Client: The target is a Rieske domain-containing protein from Actinomycetota.

Target sequence: MTSGVPSAQTAKADSYQRICGVSDVGEGKAVGLEIDGHPIMVVHTEGRYFALRDVCSHAEVALSDGEIEGCTVECWLHGSRFDLRTGTPLELPATEPVQTYAVQVSGDDILVALTPPLK

Starting minibinder sequence: GEEVFFGIIDVPFRDAEPYIRQIERKVRKIERSPKYEERRYRVEEYRRLIEGLREIIRLREGSEIRVRGDRFVLVEGRVIARHEVRRPRQ

Structure prediction before any mutation:
């Protein structure tokens, strides 16, 4: 529903829900999950967790099947690369960002907020 | 994995040459990788893409070609390609 502008990284506390455990996503790894019909990629890299829509903005394939390199993911289909922090495309052919979601770690749980960020 | 996909590449004409160079870099990275044997199919896919892109950008507006099953079109200042790709294994 957005015009392609990156969403805010913060969400209301009661909008978070558990997506997986920290043990499900090793350092340098990405996993693809589905919550309420939304494909979500969770990435653990450089000591941080990121959550993005698990669909390349250029082609409808899972980003979680791609390669994690630092704080980026490379789509396997045509080689688009995205910044995990902002969803911004860094390499062609993608020109549109991928939706990002706020992430929290609570104990052994990874939580993601799927609601729109606060203004 | 085992599935074959067809992706639509759609880039402005001015981005075609930069994109070819980007793919060439990816090919070289795979060829130098210790995992080259398991990723060799990706190099073949990329080389087909490069071949088609190089050919279509030398043609005039409205041109269409096929390179080993992949389709390339130059239309309204854009290069559009339908390119066969395999999903990577683990």
């Amino acid at each position: 529903m957005t015009s392609g502008v990156p969403s805010a990284q913060t969400a209301k506390a009661d909008s978070y829900q558990r997506i997986c455990g920290v043990s499900d996503v090793g350092e340098g790894k990405a996993v693809g999950l589905e919550i309420d019909g939304h494909p979500i990629m969770v990435v653990h890299t450089e000591g941080r967790y990121f959550a993005l829509r698990d669909v390349c903005s250029h082609a409808e394939v899972a980003l979680s099947d791609g390669e994690i390199e630092g704080c980026t993911v490379e789509c396997w289909l045509h080689g688009s690369r995205f910044d995990l922090r902002t969803g911004t495309p860094l390499e062609l052919p993608a020109t549109e960002p991928v939706q990002t979601y706020a992430v929290q770690v609570s104990g052994d749980d990874i939580l993601v907020a799927l609601t729109p960020p606060l203004k | 994995g085992e599935e074959v996909f067809f992706g639509i590449i759609d880039v402005p004409f001015r981005d075609a040459e930069p994109y070819i160079r980007q793919i060439e870099r990816k090919v070289r990275k795979i060829e130098r990788s210790p995992k080259y044997e398991e990723r060799r199919y990706r190099v073949e896919e990329y080389r087909r893409l490069i071949e088609g892109l190089r050919e279509i950008i030398r043609l005039r507006e409205g041109s269409e070609i096929r390179v080993r099953g992949d389709r390339f079109v130059l239309v309204e200042g854009r290069v559009i390609a339908r390119h066969e790709v395999r999903r990577p294994r683990q």

Consultant: Every structure and binding outcome here comes from computation, with no experimental measurement behind it.

Client: What happens with lysine in place of the binder's Arg87?

Consultant: Arg87, on strand 4, forms a salt bridge with target Asp65 and rests against target Trp76. Computed binding is about the same, so the starting design remains the incumbent, the best so far. Lysine keeps both interactions, which suggests that either long, positive side chain serves here.

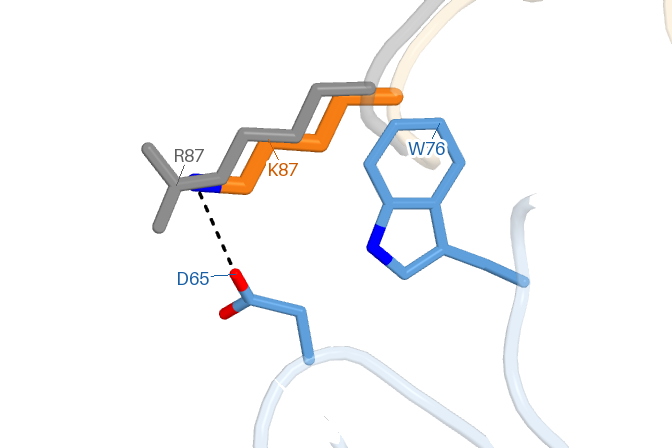
Lysine in place of Arg87, with the old side chain in gray, the new one in orange, and target Asp65 and Trp76 in blue. The close-ups each come from a single predicted structure, whose polar contacts are dashed; the text counts only contacts that most of the models share.

Client: And tyrosine in place of Gln22?

Consultant: Gln22, on helix 1, touches target Glu91 and hydrogen-bonds to the backbone of target Leu92. The variant ranks level with the incumbent and is set aside. Tyrosine still touches Glu91 but bonds to the backbone of target Gly79. Among other shifts, binder Lys26 loses its Gly79 bond and Glu91 salt bridge, while binder Arg42 gains a bridge to target Glu67. The gains and losses may cancel.

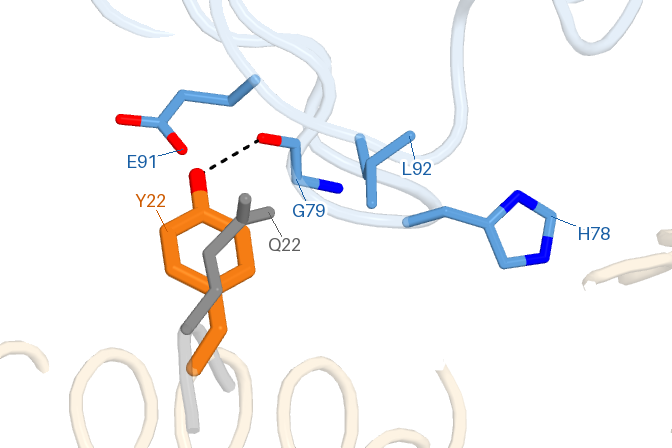
Tyrosine in place of Gln22, with target His78, Gly79, Glu91 and Leu92.

Client: What about phenylalanine in place of Tyr46?

Consultant: Tyr46, on helix 2, only grazes target Glu74, Trp76 and Gly79. Predicted binding is essentially unchanged, and tyrosine stays. Phenylalanine makes no lasting contact with the target, and the hydroxyl seems dispensable in this design.

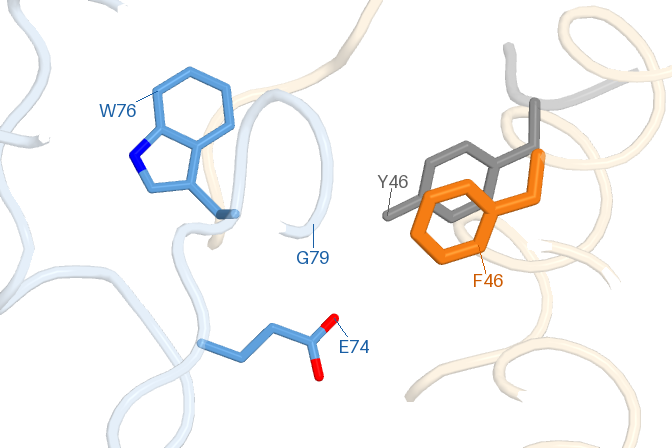
Phenylalanine in place of Tyr46, with target Glu74, Trp76 and Gly79.

Client: How does valine in place of Phe5 fare?

Consultant: Phe5, on strand 1, lies against target Trp76. The mutation is predicted to improve binding, and this variant becomes the incumbent. Valine touches the same tryptophan, so the contacts do not explain the gain. A smaller aliphatic side chain may fit more easily beside the bulky indole ring.

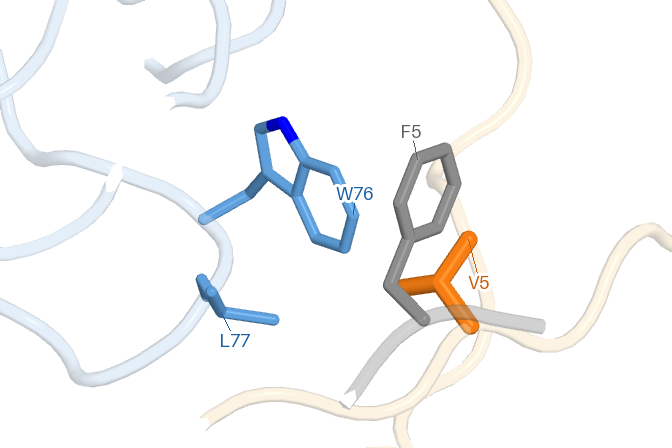
Valine in place of Phe5, with target Trp76 and Leu77.

Client: What does tyrosine in place of Arg86 do?

Consultant: Arg86 sits on strand 4 without consistently touching the target. The variant ranks lower, so arginine stays. Tyrosine makes no stable contact either, and although binder Arg42 now meets target Trp76, nothing in the contacts accounts for the drop.

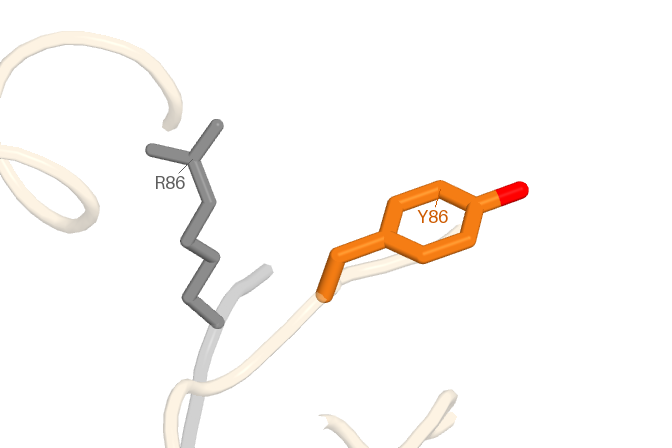
Tyrosine in place of Arg86, with no target residue near enough to draw.

Client: And tyrosine in place of Gln22, now with Val5 in the binder?

Consultant: Here Gln22 touches target Glu91 and Leu92 and bonds to the Leu92 backbone. Computed binding goes down sharply, and the mutation is dropped. No reliable bound arrangement emerges, so contacts cannot explain why tyrosine is tolerated in the starting design but not in this one. A mutation's effect can apparently depend on the rest of the sequence.

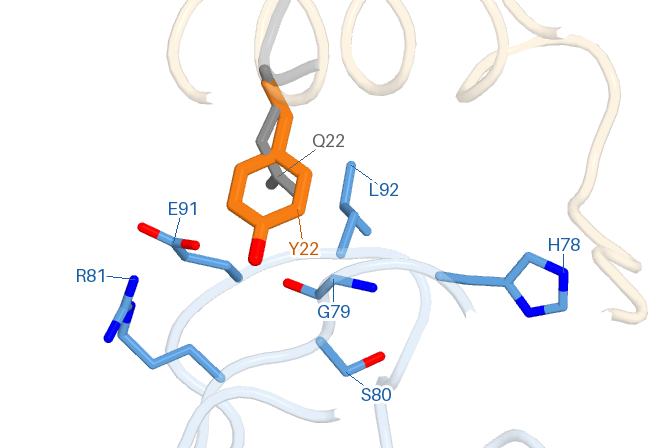
Tyrosine in place of Gln22, overlaid on the incumbent's pose, with target residues including Gly79, Glu91 and Leu92.

Client: What about lysine in place of Tyr19?

Consultant: Tyr19, on helix 1, hydrogen-bonds to the backbone of target His78 and leans on target Leu92 and Pro93. The variant is predicted to bind far worse and is discarded. Its placement on the target is uncertain, but a flexible, charged chain is probably a poor substitute for a ring that covers nonpolar surface while positioning a hydroxyl.

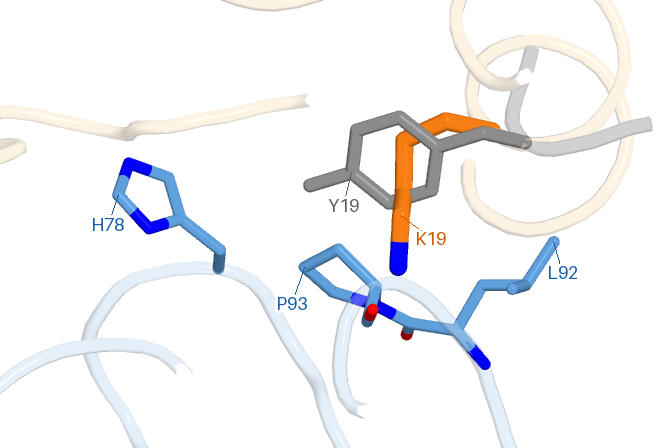
Lysine in place of Tyr19, overlaid on the incumbent's pose, with target His78, Leu92 and Pro93.

Client: How about leucine in place of Ile9?

Consultant: Ile9, on strand 1, contacts target His78. This variant ranks far higher and becomes the incumbent, carrying Val5 and Leu9. Leucine keeps His78 and also reaches target Pro93, while neighboring binder Asp10 gains a backbone hydrogen bond to target His58. The two side chains are the same size, so branching farther from the backbone likely gives a better fit and lets the strand settle against the target.

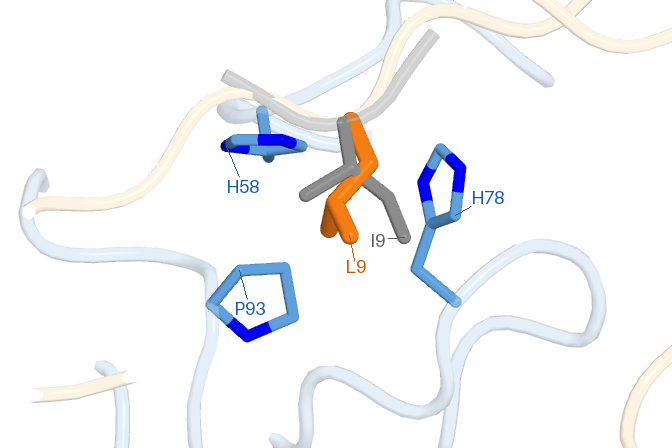
Leucine in place of Ile9, with target His58, His78 and Pro93.

Client: What happens with isoleucine in place of Tyr46?

Consultant: In this incumbent, Tyr46 rests against target His78. The mutation is predicted to destabilize the complex severely and is not kept. There is no dependable model of its contacts. Since phenylalanine is tolerated in the starting design, the position may need an aromatic ring, and beta-branched isoleucine may also sit poorly in helix 2.

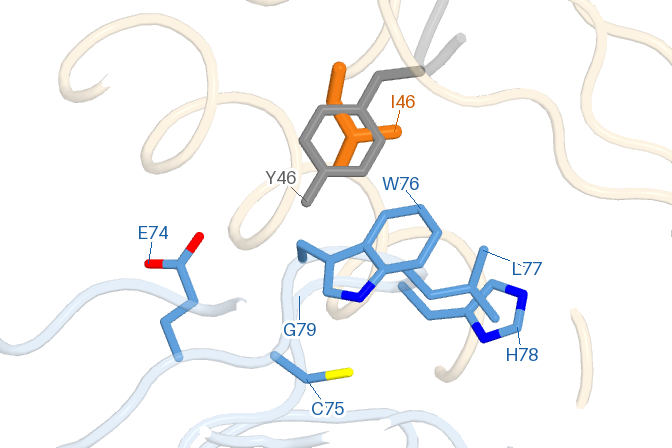
Isoleucine in place of Tyr46, overlaid on the incumbent's pose, with target Glu74 through Gly79.

Client: And glutamate in place of Asp10?

Consultant: Asp10, on strand 1, bonds to target His58 through its backbone. The ranking hardly moves, and aspartate stays. Glutamate keeps that bond, and binder Tyr41 and Arg42 pick up contacts with target Trp76. A main-chain interaction is plausibly indifferent to a slightly longer side chain.

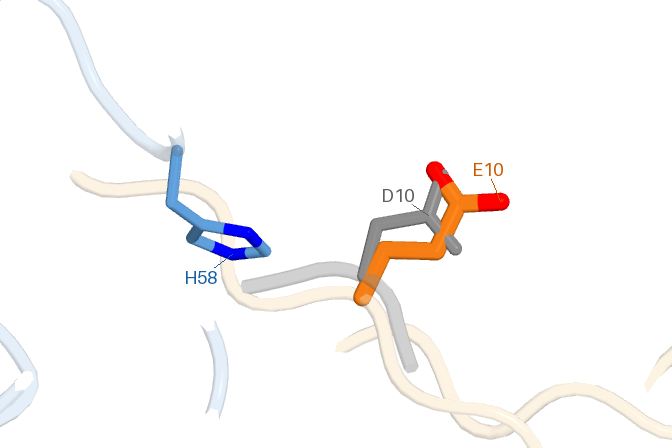
Glutamate in place of Asp10, with target His58.

Client: What does glutamine in place of Tyr19 do?

Consultant: Tyr19 now lies against target His78, Leu92 and Pro93, still bonding to the His78 backbone. Computed binding goes down steeply, so tyrosine is retained. The variant has no well-defined position on the target. Glutamine can form hydrogen bonds, but it presumably lacks the reach and broad face of the ring.

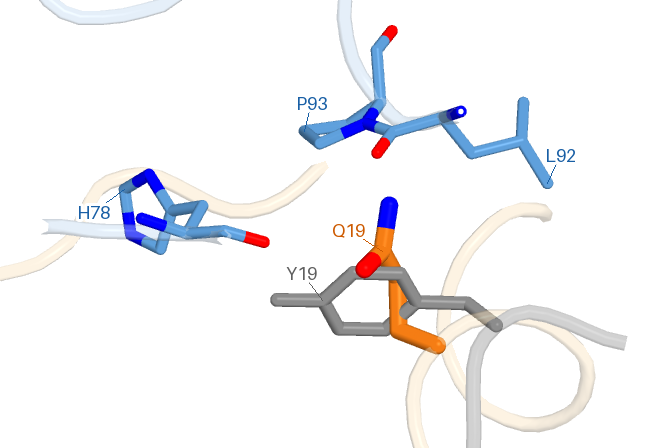
Glutamine in place of Tyr19, overlaid on the incumbent's pose, with target His78, Leu92 and Pro93.

Client: How does leucine in place of Val5 compare?

Consultant: Val5 touches target Trp76. The variant is predicted to bind about equally well, and valine carries forward. Leucine maintains the contact, with binder Tyr41 and Arg42 joining it at Trp76. The position seems to accept either aliphatic residue more readily than phenylalanine.

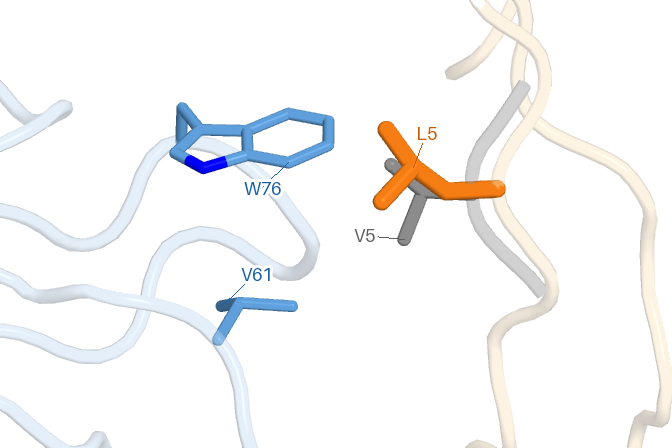
Leucine in place of Val5, with target Val61 and Trp76.

Client: What about aspartate in place of Arg42?

Consultant: Arg42, on helix 2, forms a salt bridge with target Glu74. Computed binding holds roughly steady, and the incumbent stands. Aspartate only brushes target Trp76. Binder Arg39 switches its bridge from target Glu67 to Glu74, binder Lys35 takes over Glu67, and binder Arg87 loses its bridge to target Asp65. Nearby positive residues appear to cover for the charge reversal.

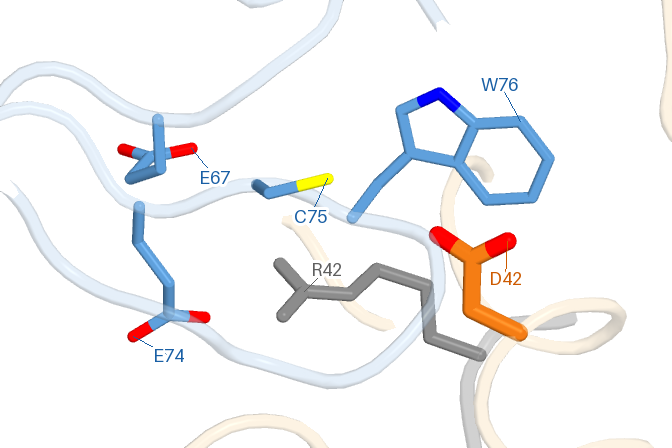
Aspartate in place of Arg42, with target Glu67, Glu74, Cys75 and Trp76.

Client: And arginine in place of Gln22?

Consultant: In the incumbent, Gln22 hydrogen-bonds to the backbone of target Leu92. The mutation is predicted to impair binding greatly, so glutamine stays. Yet arginine keeps that bond, adds one to the backbone of target Gly79, and forms a salt bridge with target Glu91. Among other changes, binder Lys26 loses its own Gly79 bond and binder Val85 leaves target Leu77. Competition with Lys26 is possible, but Lys26 also loses that bond in the neutral tyrosine variant, so the contacts leave the drop unexplained.

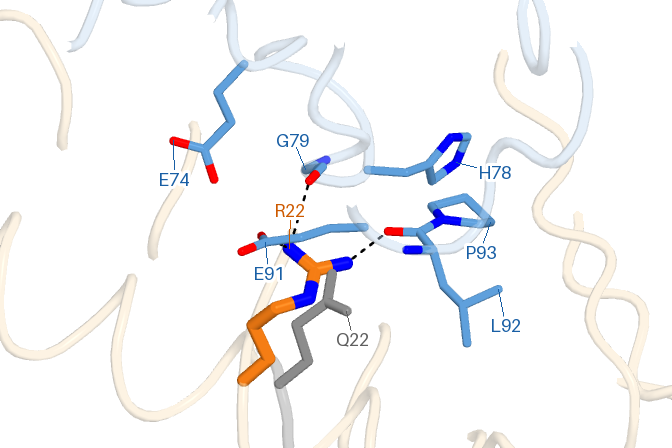
Arginine in place of Gln22, with target residues including Gly79, Glu91 and Leu92.

Client: How about isoleucine in place of Tyr19?

Consultant: Tyr19 has its bond to the target His78 backbone and its contacts with His78, Leu92 and Pro93. The variant ranks far lower and is set aside. Isoleucine retains only Pro93, and gains elsewhere, including a hydrogen bond from binder Tyr36 to target Glu67, do not compensate. Nonpolar character alone seems insufficient: like lysine and glutamine, isoleucine lacks tyrosine's pairing of ring and hydroxyl.

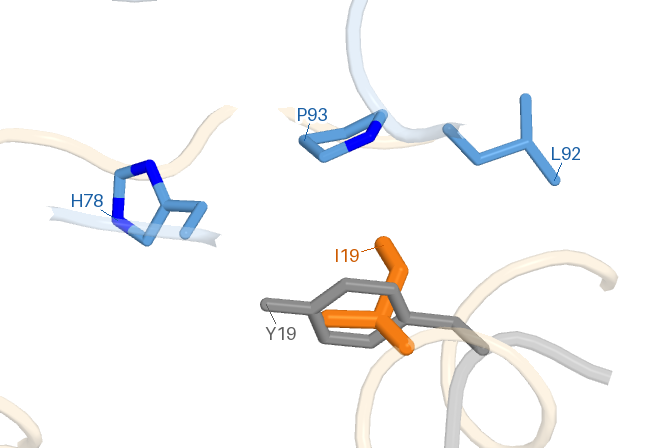
Isoleucine in place of Tyr19, with target His78, Leu92 and Pro93.

Client: What happens with glutamate in place of Lys26?

Consultant: Lys26, on helix 1, forms salt bridges with target Glu74 and Glu91 and bonds to the target's Gly79 backbone, though it also lies near the positive target Arg81. The mutation is predicted to destabilize the complex strongly, and lysine stays. No trustworthy bound structure results. A negative charge between two target glutamates probably brings more repulsion than any attraction to Arg81 can offset.

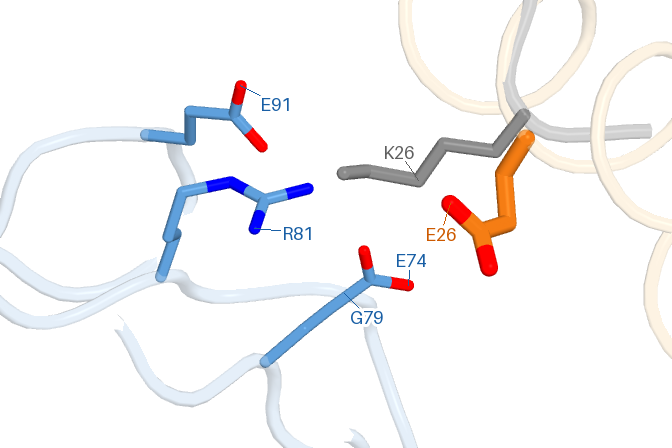
Glutamate in place of Lys26, overlaid on the incumbent's pose, with target Glu74, Gly79, Arg81 and Glu91.

Client: And alanine in place of Leu9?

Consultant: Leu9 sits against target His78 and Pro93. The variant is predicted to bind much worse, so leucine is kept. Alanine still touches His78 but loses Pro93, and binder Lys35 comes close to the like-charged target Lys29. A methyl group is likely too small to fill the space leucine occupies.

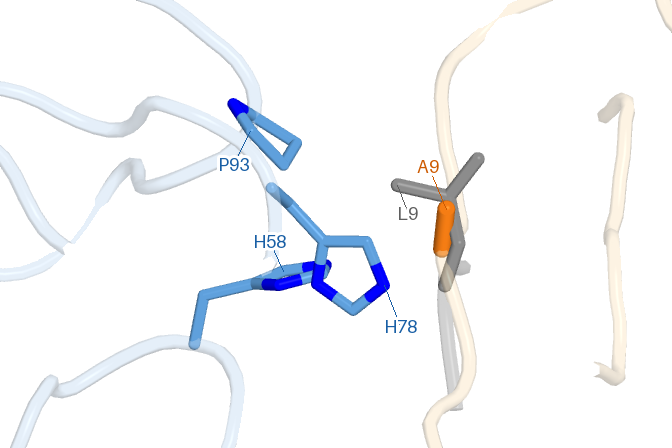
Alanine in place of Leu9, with target His58, His78 and Pro93.

Client: What does histidine in place of Glu45 do?

Consultant: Glu45, on helix 2, has no persistent contact with the target. Computed binding goes up, and this variant becomes the incumbent. Histidine hydrogen-bonds to the backbone of target Leu77, and binder Tyr41 and Arg42 meet target Trp76. On the other hand, binder Tyr19 loses target Pro93, binder Val85 loses Leu77, and binder Lys35 nears target Lys29. The Trp76 contacts also appear in variants that rank no higher, so the likelier cause is the new hydrogen bond, perhaps helped by removing a negative charge near an acidic surface.

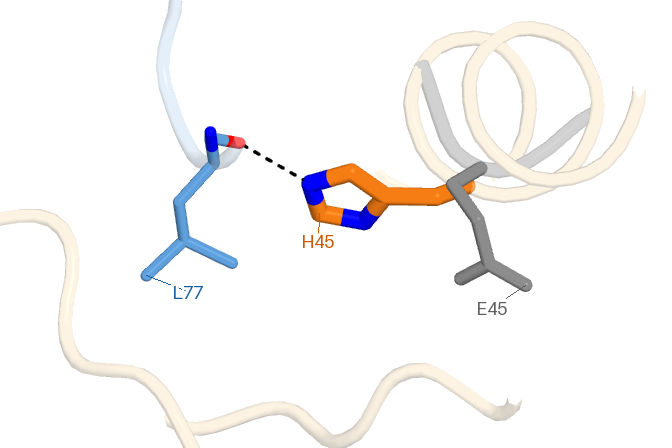
Histidine in place of Glu45, with target Leu77.

Client: Which design ranks highest overall?

Consultant: It is the one with valine in place of Phe5, leucine in place of Ile9 and histidine in place of Glu45. It ranks far higher than the start, and its interface is predicted with confidence.

Final sequence: GEEVVFGILDVPFRDAEPYIRQIERKVRKIERSPKYEERRYRVEHYRRLIEGLREIIRLREGSEIRVRGDRFVLVEGRVIARHEVRRPRQ

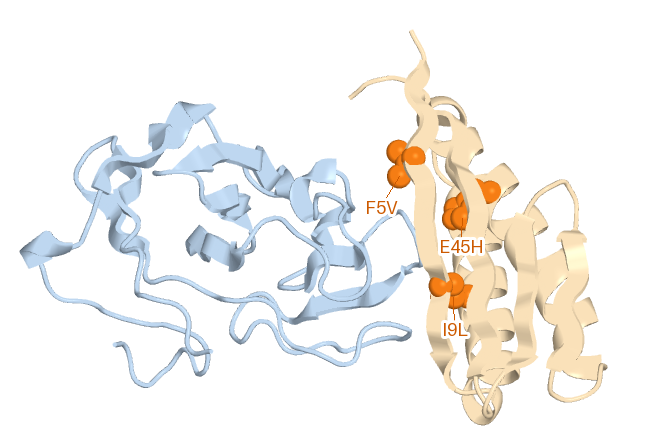
The whole final complex, with the target in pale blue, the binder in pale orange, and the side chains that differ from the start as orange spheres.

Client: What does this target want from a binder?

Consultant: The predictions favor a close fit to the target loops bearing His78, Leu92 and Pro93. On the binder, that means leucine at position 9, ahead of isoleucine or alanine, and tyrosine at 19 for both its ring and its hydrogen bond. Around target Trp76 and Leu77, they favor valine or leucine at binder position 5, histidine at 45 and an aromatic ring at 46. Binder Ile8 and Asp10 add backbone hydrogen bonds to target His58.

Facing the target's acidic residues, the predictions favor positive side chains, most clearly binder Lys26 between target Glu74 and Glu91. Either arginine or lysine at binder position 87 pairs with target Asp65, while binder position 42 tolerates a charge reversal, possibly because its neighbors step in.

The binder changes they argue against are a negative charge at 26, losing the ring at 19 or 46, shrinking residue 9, and putting tyrosine at 86. At 22 they favor keeping glutamine, since tyrosine is at best neutral and arginine is predicted to bind far worse despite its extra contacts.